Substitutions in a nanobody directed at a DUF1476 protein

The target was a DUF1476 domain-containing protein from Pseudomonadota.

Target sequence: MSSFDERKNALETKFVLDAAKEFKVAAKRNKALGLWVADIIGHTDPDKYALEVIASDMEEAGDDDVFRKVKSDLATAGADISDEAIREKMAALLSEARTSVYESE

Starting nanobody, numbered sequentially along the chain: QVQLQESGGGLVQPGSSLRLSCAASGFTSPDYLMAWVRQAPGKGPEWVSSIIPGVPGGRYATSVKGRFSISRDNPSKTLYLQMNSLRPEDSAVYYCARFDLFDDNDGDDYRGQGTQVTVSS

Predicted starting complex, target first:
Amino acid sequence: MSSFDERKNALETKFVLDAAKEFKVAAKRNKALGLWVADIIGHTDPDKYALEVIASDMEEAGDDDVFRKVKSDLATAGADISDEAIREKMAALLSEARTSVYESE
Amino acid sequence: QVQLQESGGGLVQPGSSLRLSCAASGFTSPDYLMAWVRQAPGKGPEWVSSIIPGVPGGRYATSVKGRFSISRDNPSKTLYLQMNSLRPEDSAVYYCARFDLFDDNDGDDYRGQGTQVTVSS
């Protein structure tokens, strides 16, 4: 196998894995968001709650289902967290997750 | 050492079904995200579907939602993609991939060698 073929295979591997990295970014963001909320509401099993937040992002478009779950859980616990604060945290965690996934190499 | 091996591809007519398998070995972590990615000739790779450990159900690209179903058999560590109502635009090499969901380092992201799916009349 030539060195050209080896470089082509390495590039193709990178393109294939990069195509799934946006899904990985979303999952990492949702985990971090869940842990943040679990701490605020005093959830006794933060990892389980984080998985519930990940699962709430099962619908096709956007992250509105995640926002609604987190908003509902915060409200039920009596936390005084505005919609804007929730959205800002979601955006910050998405940026952090993207950096982690794409710049960890 | 981690190995991923896809199988189940073939040449089929439009409207047919195929079931792809991805046999995985050499890892024990339950926290790996697994995905199917496809690449048609002359096109960039396209994410198709993903499954998250411990989370019921899967996620799908809009182009395949309602037609494809992802699943994993945890004892055999085999990932499946059930593809129904296949269309010519589904023709591609299908890759199985895995990603570490909890590690900030990406050193252990892997793909298999791919299995060819060709949908043609």

All structures and effects on binding were inferred from computed models of the complex, and none was measured.

The first step, p.Asp100Glu in CDR3, left the binder on par with the starting reference in predicted binding. Both acids only grazed target Lys24. Binder Arg111 gained a salt bridge to target Glu12 and a hydrogen bond to the Asn9 backbone, without evident benefit, and the substitution was not kept.

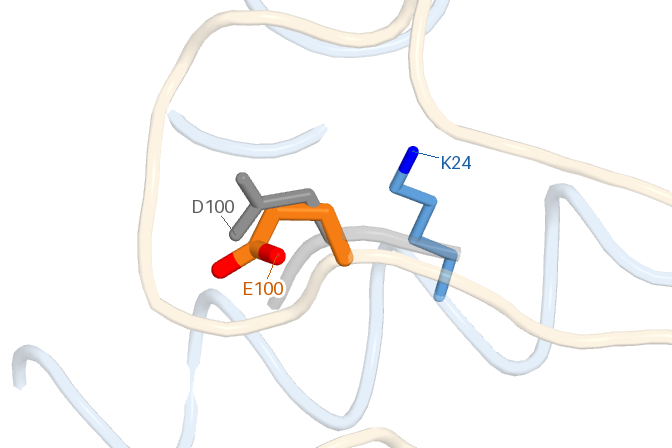
The p.Asp100Glu site, with the old side chain in gray, the new one in orange and target Lys24 in blue. The close-ups each come from a single predicted structure, whose polar contacts are dashed; the text follows the consensus of the predictions, so the two can differ.

The binder with p.Asp100Lys was predicted to outbind the reference, and replaced it. Lysine, like aspartate, scarcely reached target Lys24, so the contacts did not explain why reversing the charge helped.

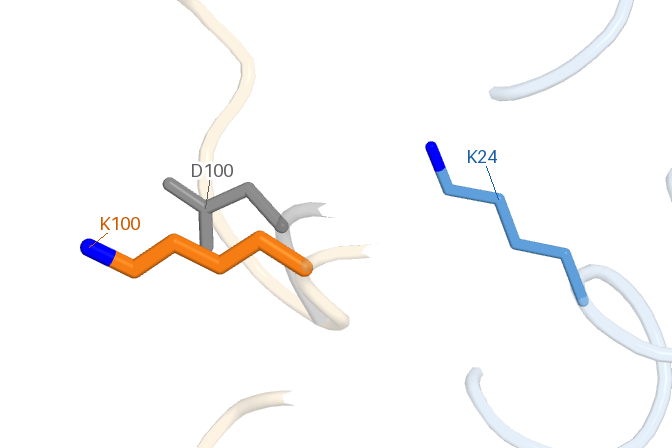
The p.Asp100Lys site beside target Lys24.

When the CDR3 variant p.Asp109Trp was set against the reference, its computed binding was inferior. Binder Asp109 had rested against target Leu17 and formed a salt bridge with Lys24, whereas the variant could not be placed reliably on the target. A bulky indole may have fitted poorly there, and aspartate stayed.

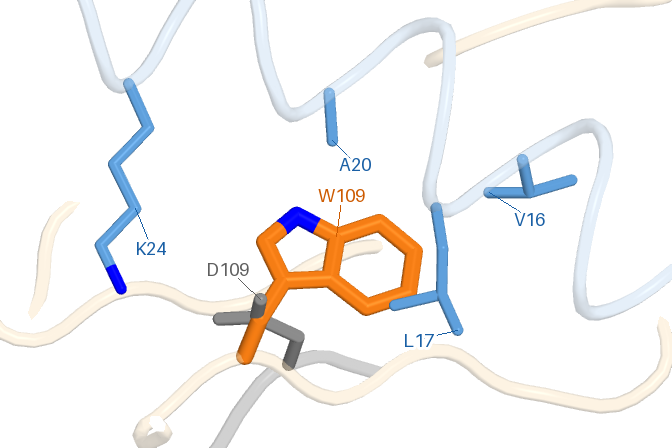
The p.Asp109Trp site with target Val16, Leu17, Ala20 and Lys24.

When p.Ile52Leu was put into CDR2, predicted affinity held and the reference stood. Isoleucine had touched target Ile54 and Met58, while leucine touched Phe23 and Ile54. This hydrophobic patch apparently accepted either isomer.

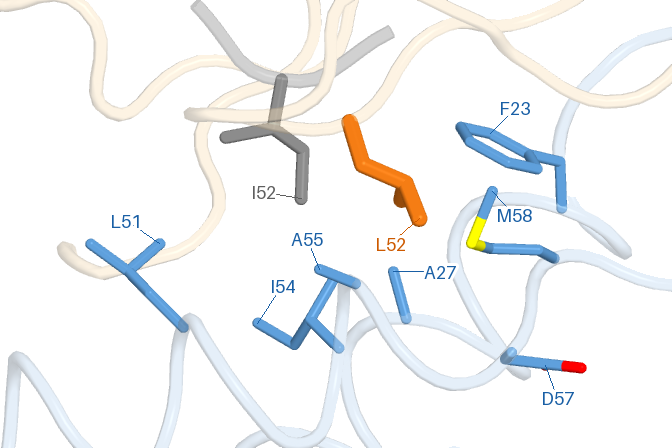
The p.Ile52Leu site with target residues including Phe23, Ile54 and Met58.

The combination p.Leu33Val/p.Ile52Trp/p.Phe102Ala, one substitution in each CDR, reduced predicted affinity and was dropped. Binder Leu33 had lain against target Phe23, binder Ile52 against Ile54 and Met58, and binder Phe102 against Lys31. No dependable model of the new complex emerged. Crowding by tryptophan or lost packing at the shortened side chains could have been responsible.

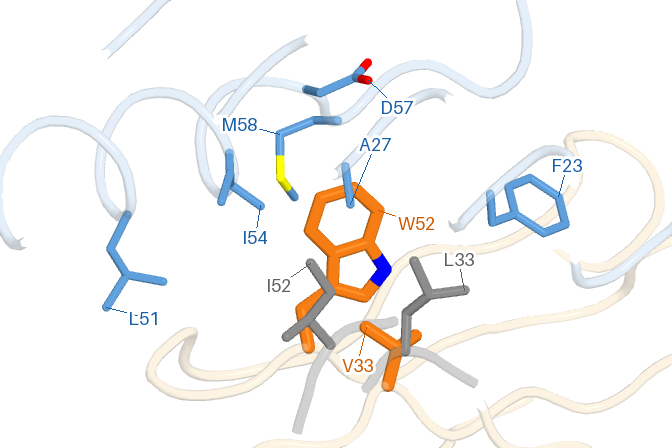
The p.Ile52Trp and p.Leu33Val sites near target Phe23, Ile54 and Met58.

In the p.Asn105Asp variant, modelled recognition of the target equalled that of the reference, which was retained. Neither amide nor acid made a lasting contact from this CDR3 position, so the added charge probably had no partner.

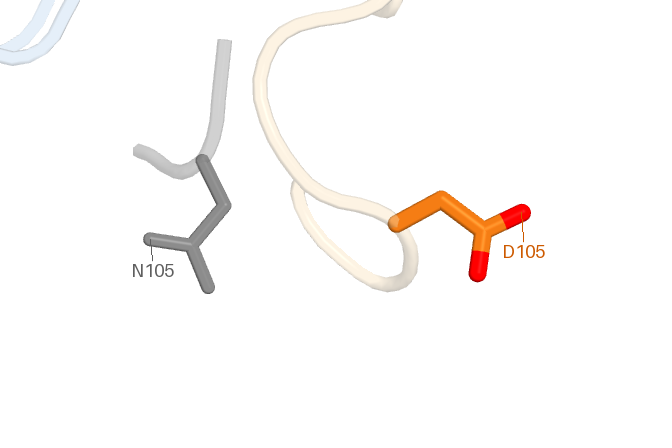
The p.Asn105Asp site, with the old binder laid onto the new pose and no target residue near enough to draw.

In terms of predicted binding, p.Phe102Asp put the binder level with the reference. The aromatic ring had packed against target Lys31, and aspartate formed a salt bridge with it instead. Lysine offers both a hydrocarbon stem and a charged tip, so one interaction may have compensated for the other. Phenylalanine remained.

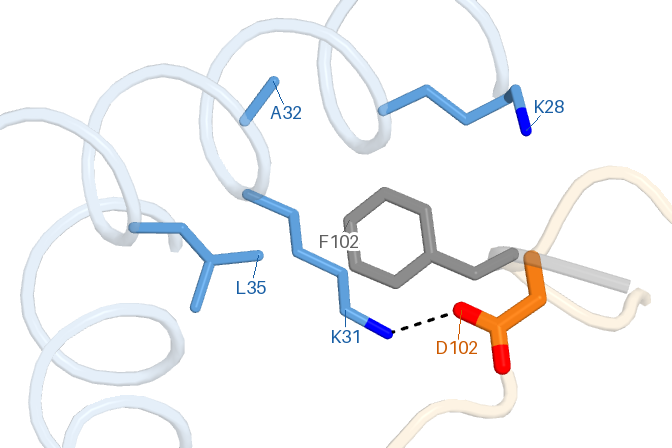
The p.Phe102Asp site with target Lys28, Lys31, Ala32 and Leu35.

The binder with p.Gly58Pro in CDR2 matched the reference in computed affinity and was not adopted. Glycine's faint contact with target Met58 disappeared, and the binder shifted. Its Val37 moved from target Val16 to Ala20 and Phe23, its Ala35 reached Phe23, and its Pro45 left Phe15 and Val16. These gains and losses seemed to cancel.

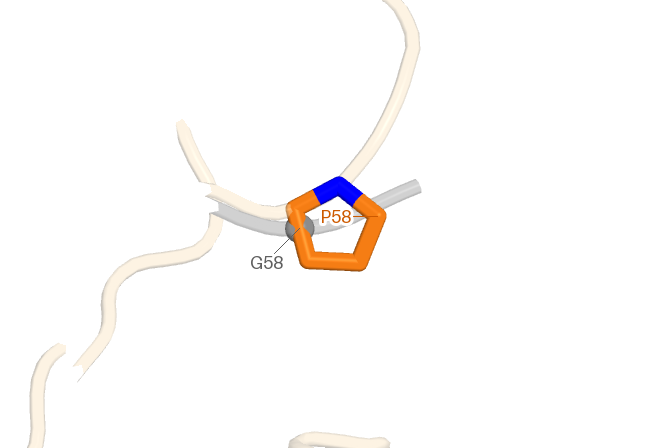
The p.Gly58Pro site, with the old binder superimposed on the new pose and no target residue within drawing range.

Set against the reference, p.Arg59Lys/p.Phe102Tyr/p.Asp109Gln was indistinguishable in predicted binding and was set aside. In CDR2, Lys59 preserved arginine's salt bridge and backbone hydrogen bond to target Asp57, while binder Tyr102 still leaned on target Lys31. Binder Gln109 kept the contact with target Leu17 but lost the salt bridge to Lys24, suggesting that this bridge was dispensable in this combination.

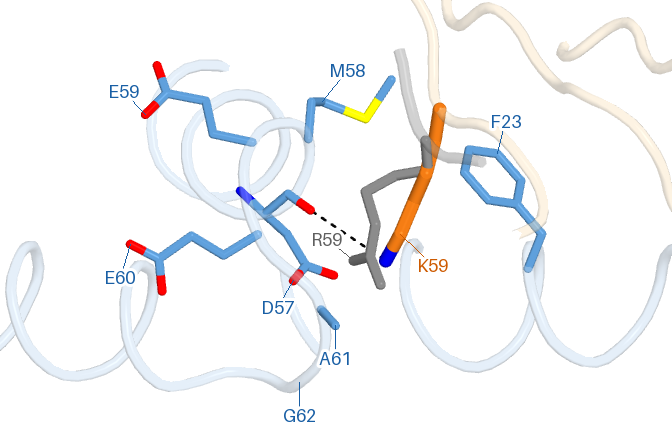
The p.Arg59Lys site with target residues including Phe23, Asp57 and Met58.

When p.Leu33Asp/p.Phe99Leu was introduced, predicted affinity rose, and the pair entered the reference. In CDR1, Asp33 gave up leucine's contact with target Phe23. In CDR3, Phe99 had covered target Leu17, Ala20 and Lys24, whereas Leu99 met Ala20 and Phe23. Binder Arg59 also left target Met58 and gained hydrogen bonds to the backbone of Ile54 and Ala55. The smaller Leu99 may have let the loops settle differently, but neither substitution was tested alone.

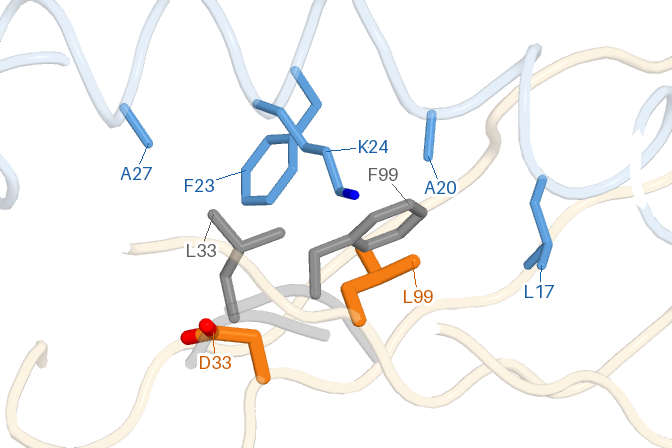
The p.Phe99Leu and p.Leu33Asp sites near target Leu17, Ala20, Phe23 and Lys24.

The p.Leu101Val substitution in CDR3 was neutral with respect to predicted affinity, and leucine stayed. The shorter valine still touched target Phe23 and Lys24 but no longer reached Ala27. A new backbone hydrogen bond to target Lys28 may have offset that loss.

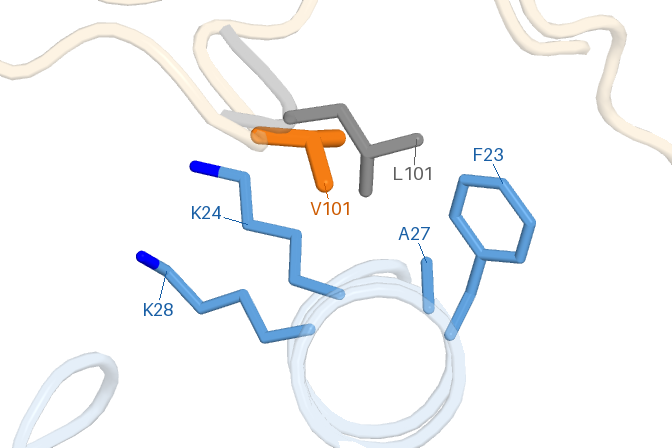
The p.Leu101Val site with target Phe23, Lys24, Ala27 and Lys28.

In the p.Val55Ala/p.Phe102Asn/p.Asp109Ser variant, modelled recognition was far poorer than in the reference, which stood. Val55 in CDR2 had packed against target Leu51, Ile54 and Ala55, and binder Phe102 by now spanned target Ala27, Lys28, Lys31 and Ile54. Binder Asp109 had paired with target Lys24. The variant's placement was uncertain, plausibly because smaller side chains weakened all three sites at once.

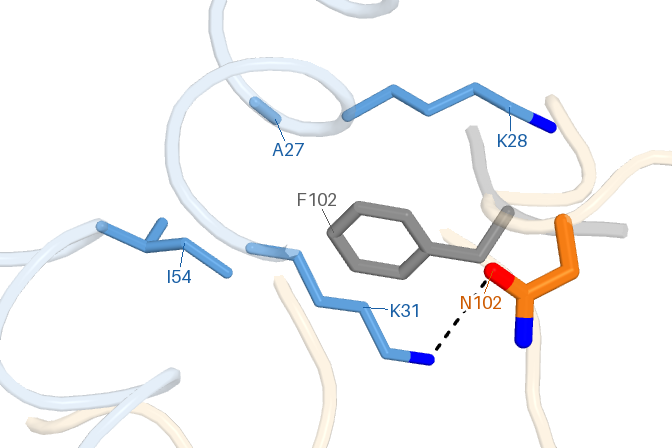
The p.Phe102Asn site with target Ala27, Lys28, Lys31 and Ile54.

In terms of expected binding, p.Ser50Tyr in CDR2 made the binder far inferior to the reference, so serine remained. Both residues contacted target Phe23, but with tyrosine, binder Trp47, Ile52 and Val55 lost their contacts with target Ala20, Phe23 and Ile54, respectively. The large ring probably wedged the surfaces apart, outweighing gains such as a salt bridge from binder Asp106 to target Lys24.

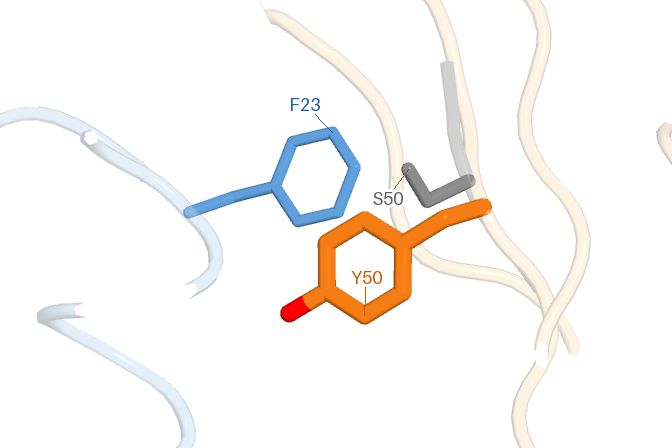
The p.Ser50Tyr site beside target Phe23.

The binder with p.Ile52Phe/p.Val55Tyr/p.Arg59Tyr was predicted to underperform the reference by a wide margin and was discarded. Its Phe52 still met target Phe23, but its Tyr55 kept only Ala55 of valine's partners. Binder Tyr59 lay against target Ile54, Ala55 and Met58 without arginine's hydrogen bonds to the backbone, and binder Leu99 and Leu101 both lost target Phe23. Three new rings may have overfilled the CDR2 surface.

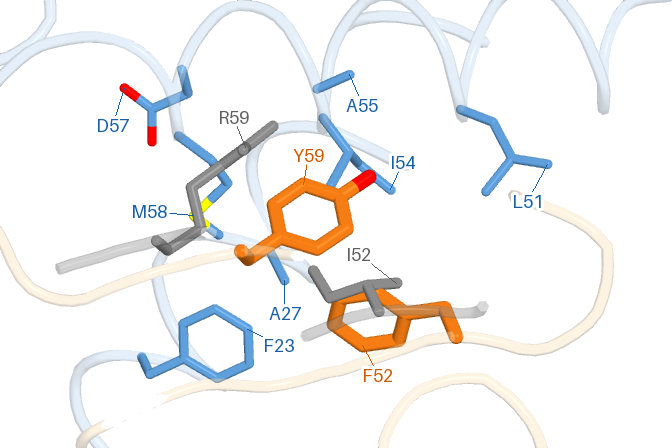
The p.Arg59Tyr and p.Ile52Phe sites near target Phe23, Ile54, Ala55 and Met58.

Compared with the reference, the CDR2 variant p.Ile52Tyr/p.Gly54Glu had far inferior computed binding and was not kept. Binder Ile52 had contacted target Phe23, and binder Gly54 had brushed Leu51. The variant gave no trustworthy arrangement to inspect. An aromatic residue at position 52 again accompanied a loss, although replacing a flexible glycine with an acid could also have contributed.

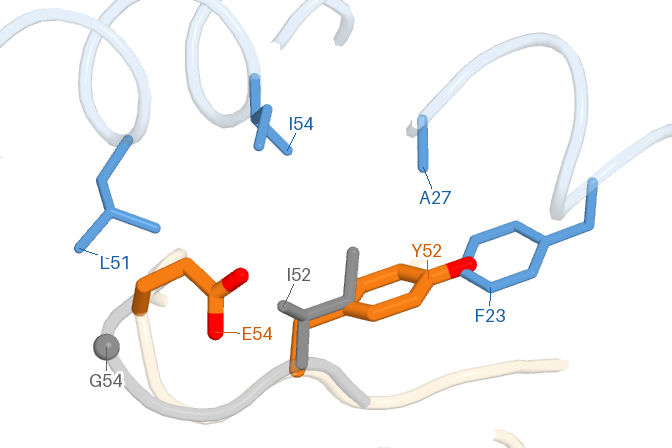
The p.Ile52Tyr/p.Gly54Glu variant laid onto the earlier pose, with target Phe23, Ala27, Leu51 and Ile54.

When p.Ser29Phe was put into CDR1, predicted affinity rose, and the variant became the reference. Neither side chain had a persistent target contact. Elsewhere, binder Leu101 gained a backbone hydrogen bond to target Lys28, while binder Arg111 lost a hydrogen bond to Asn9. The effect was presumably indirect, and the contacts left its cause unclear.

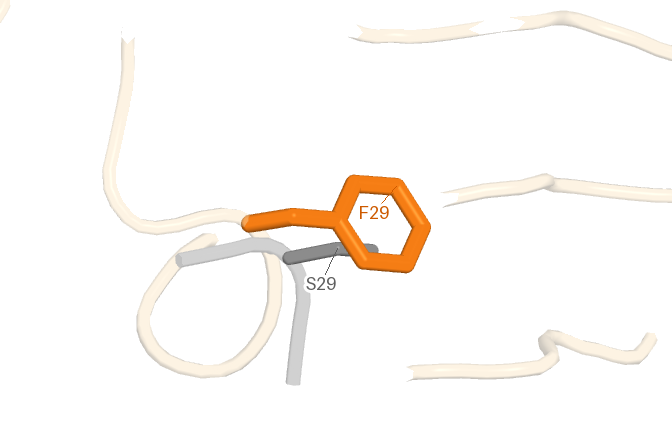
The p.Ser29Phe site, with no target residue close enough to draw.

The combination p.Asp33Thr/p.Arg59Trp/p.Asp103Ser enhanced predicted affinity and was carried forward. Binder Thr33 restored a contact with target Phe23. Binder Trp59 gave up arginine's salt bridge, by then to target Glu59, but covered Phe23, Ile54 and Met58 and kept a hydrogen bond to the Asp57 backbone. In CDR3, Ser103 lost a marginal contact with target Lys28. An indole, combining a broad nonpolar face with a hydrogen bond donor, plausibly suited its site, although its contribution was not isolated.

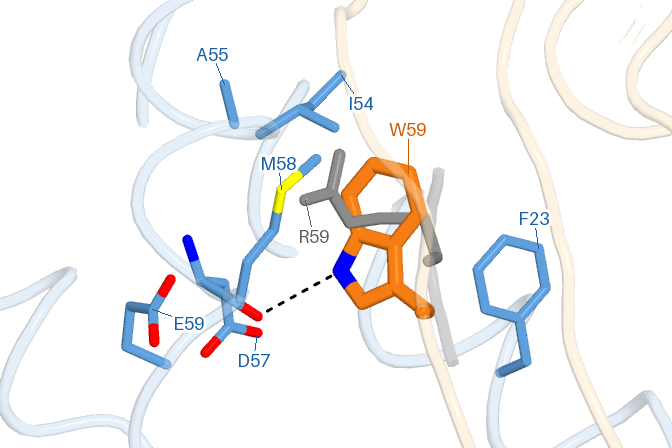
The p.Arg59Trp site with target residues including Phe23, Ile54, Asp57 and Met58.

This variant was the best overall, with predicted binding far better than that of the start, from which it differed by p.Ser29Phe/p.Leu33Thr/p.Arg59Trp/p.Phe99Leu/p.Asp100Lys/p.Asp103Ser.

Final sequence: QVQLQESGGGLVQPGSSLRLSCAASGFTFPDYTMAWVRQAPGKGPEWVSSIIPGVPGGWYATSVKGRFSISRDNPSKTLYLQMNSLRPEDSAVYYCARLKLFSDNDGDDYRGQGTQVTVSS

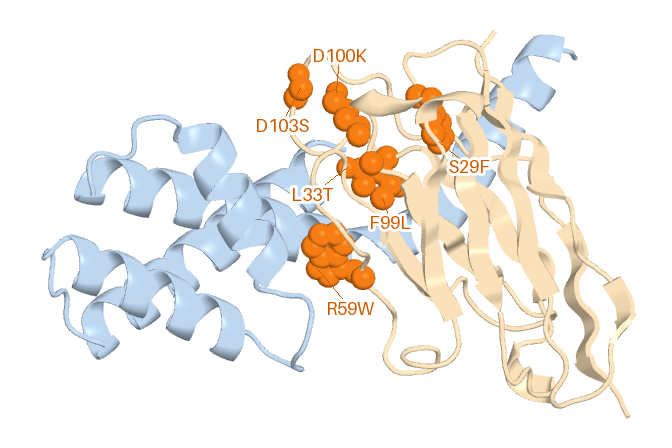
The whole final complex, with the target in pale blue, the binder in pale orange and side chains that differ from the start as orange spheres.

Taken together, the predictions favored a closely fitted, largely nonpolar surface around target Phe23, built from binder Thr33, Trp47, Ser50, Ile52, Trp59 and Leu99. Framework Val37, Pro45, Tyr95 and Arg111 covered the helix around target Val16, while binder Val55, Leu101 and Phe102 extended the packing toward target Leu51, Ala27 and Lys31. Polar contacts completed the interface, with a hydrogen bond donor at binder position 59 facing the target backbone and binder Asp109 pairing with target Lys24. Binder Lys100 and Phe29 each helped as single substitutions, for reasons the contacts did not reveal.

The models preferred a small residue at binder position 50 and a medium aliphatic one at 52, and they disfavored Tyr50 and Trp109. On the less direct evidence of combined substitutions, they also argued against aromatic rings at position 52 and against shrinking positions 55, 102 and 109 together.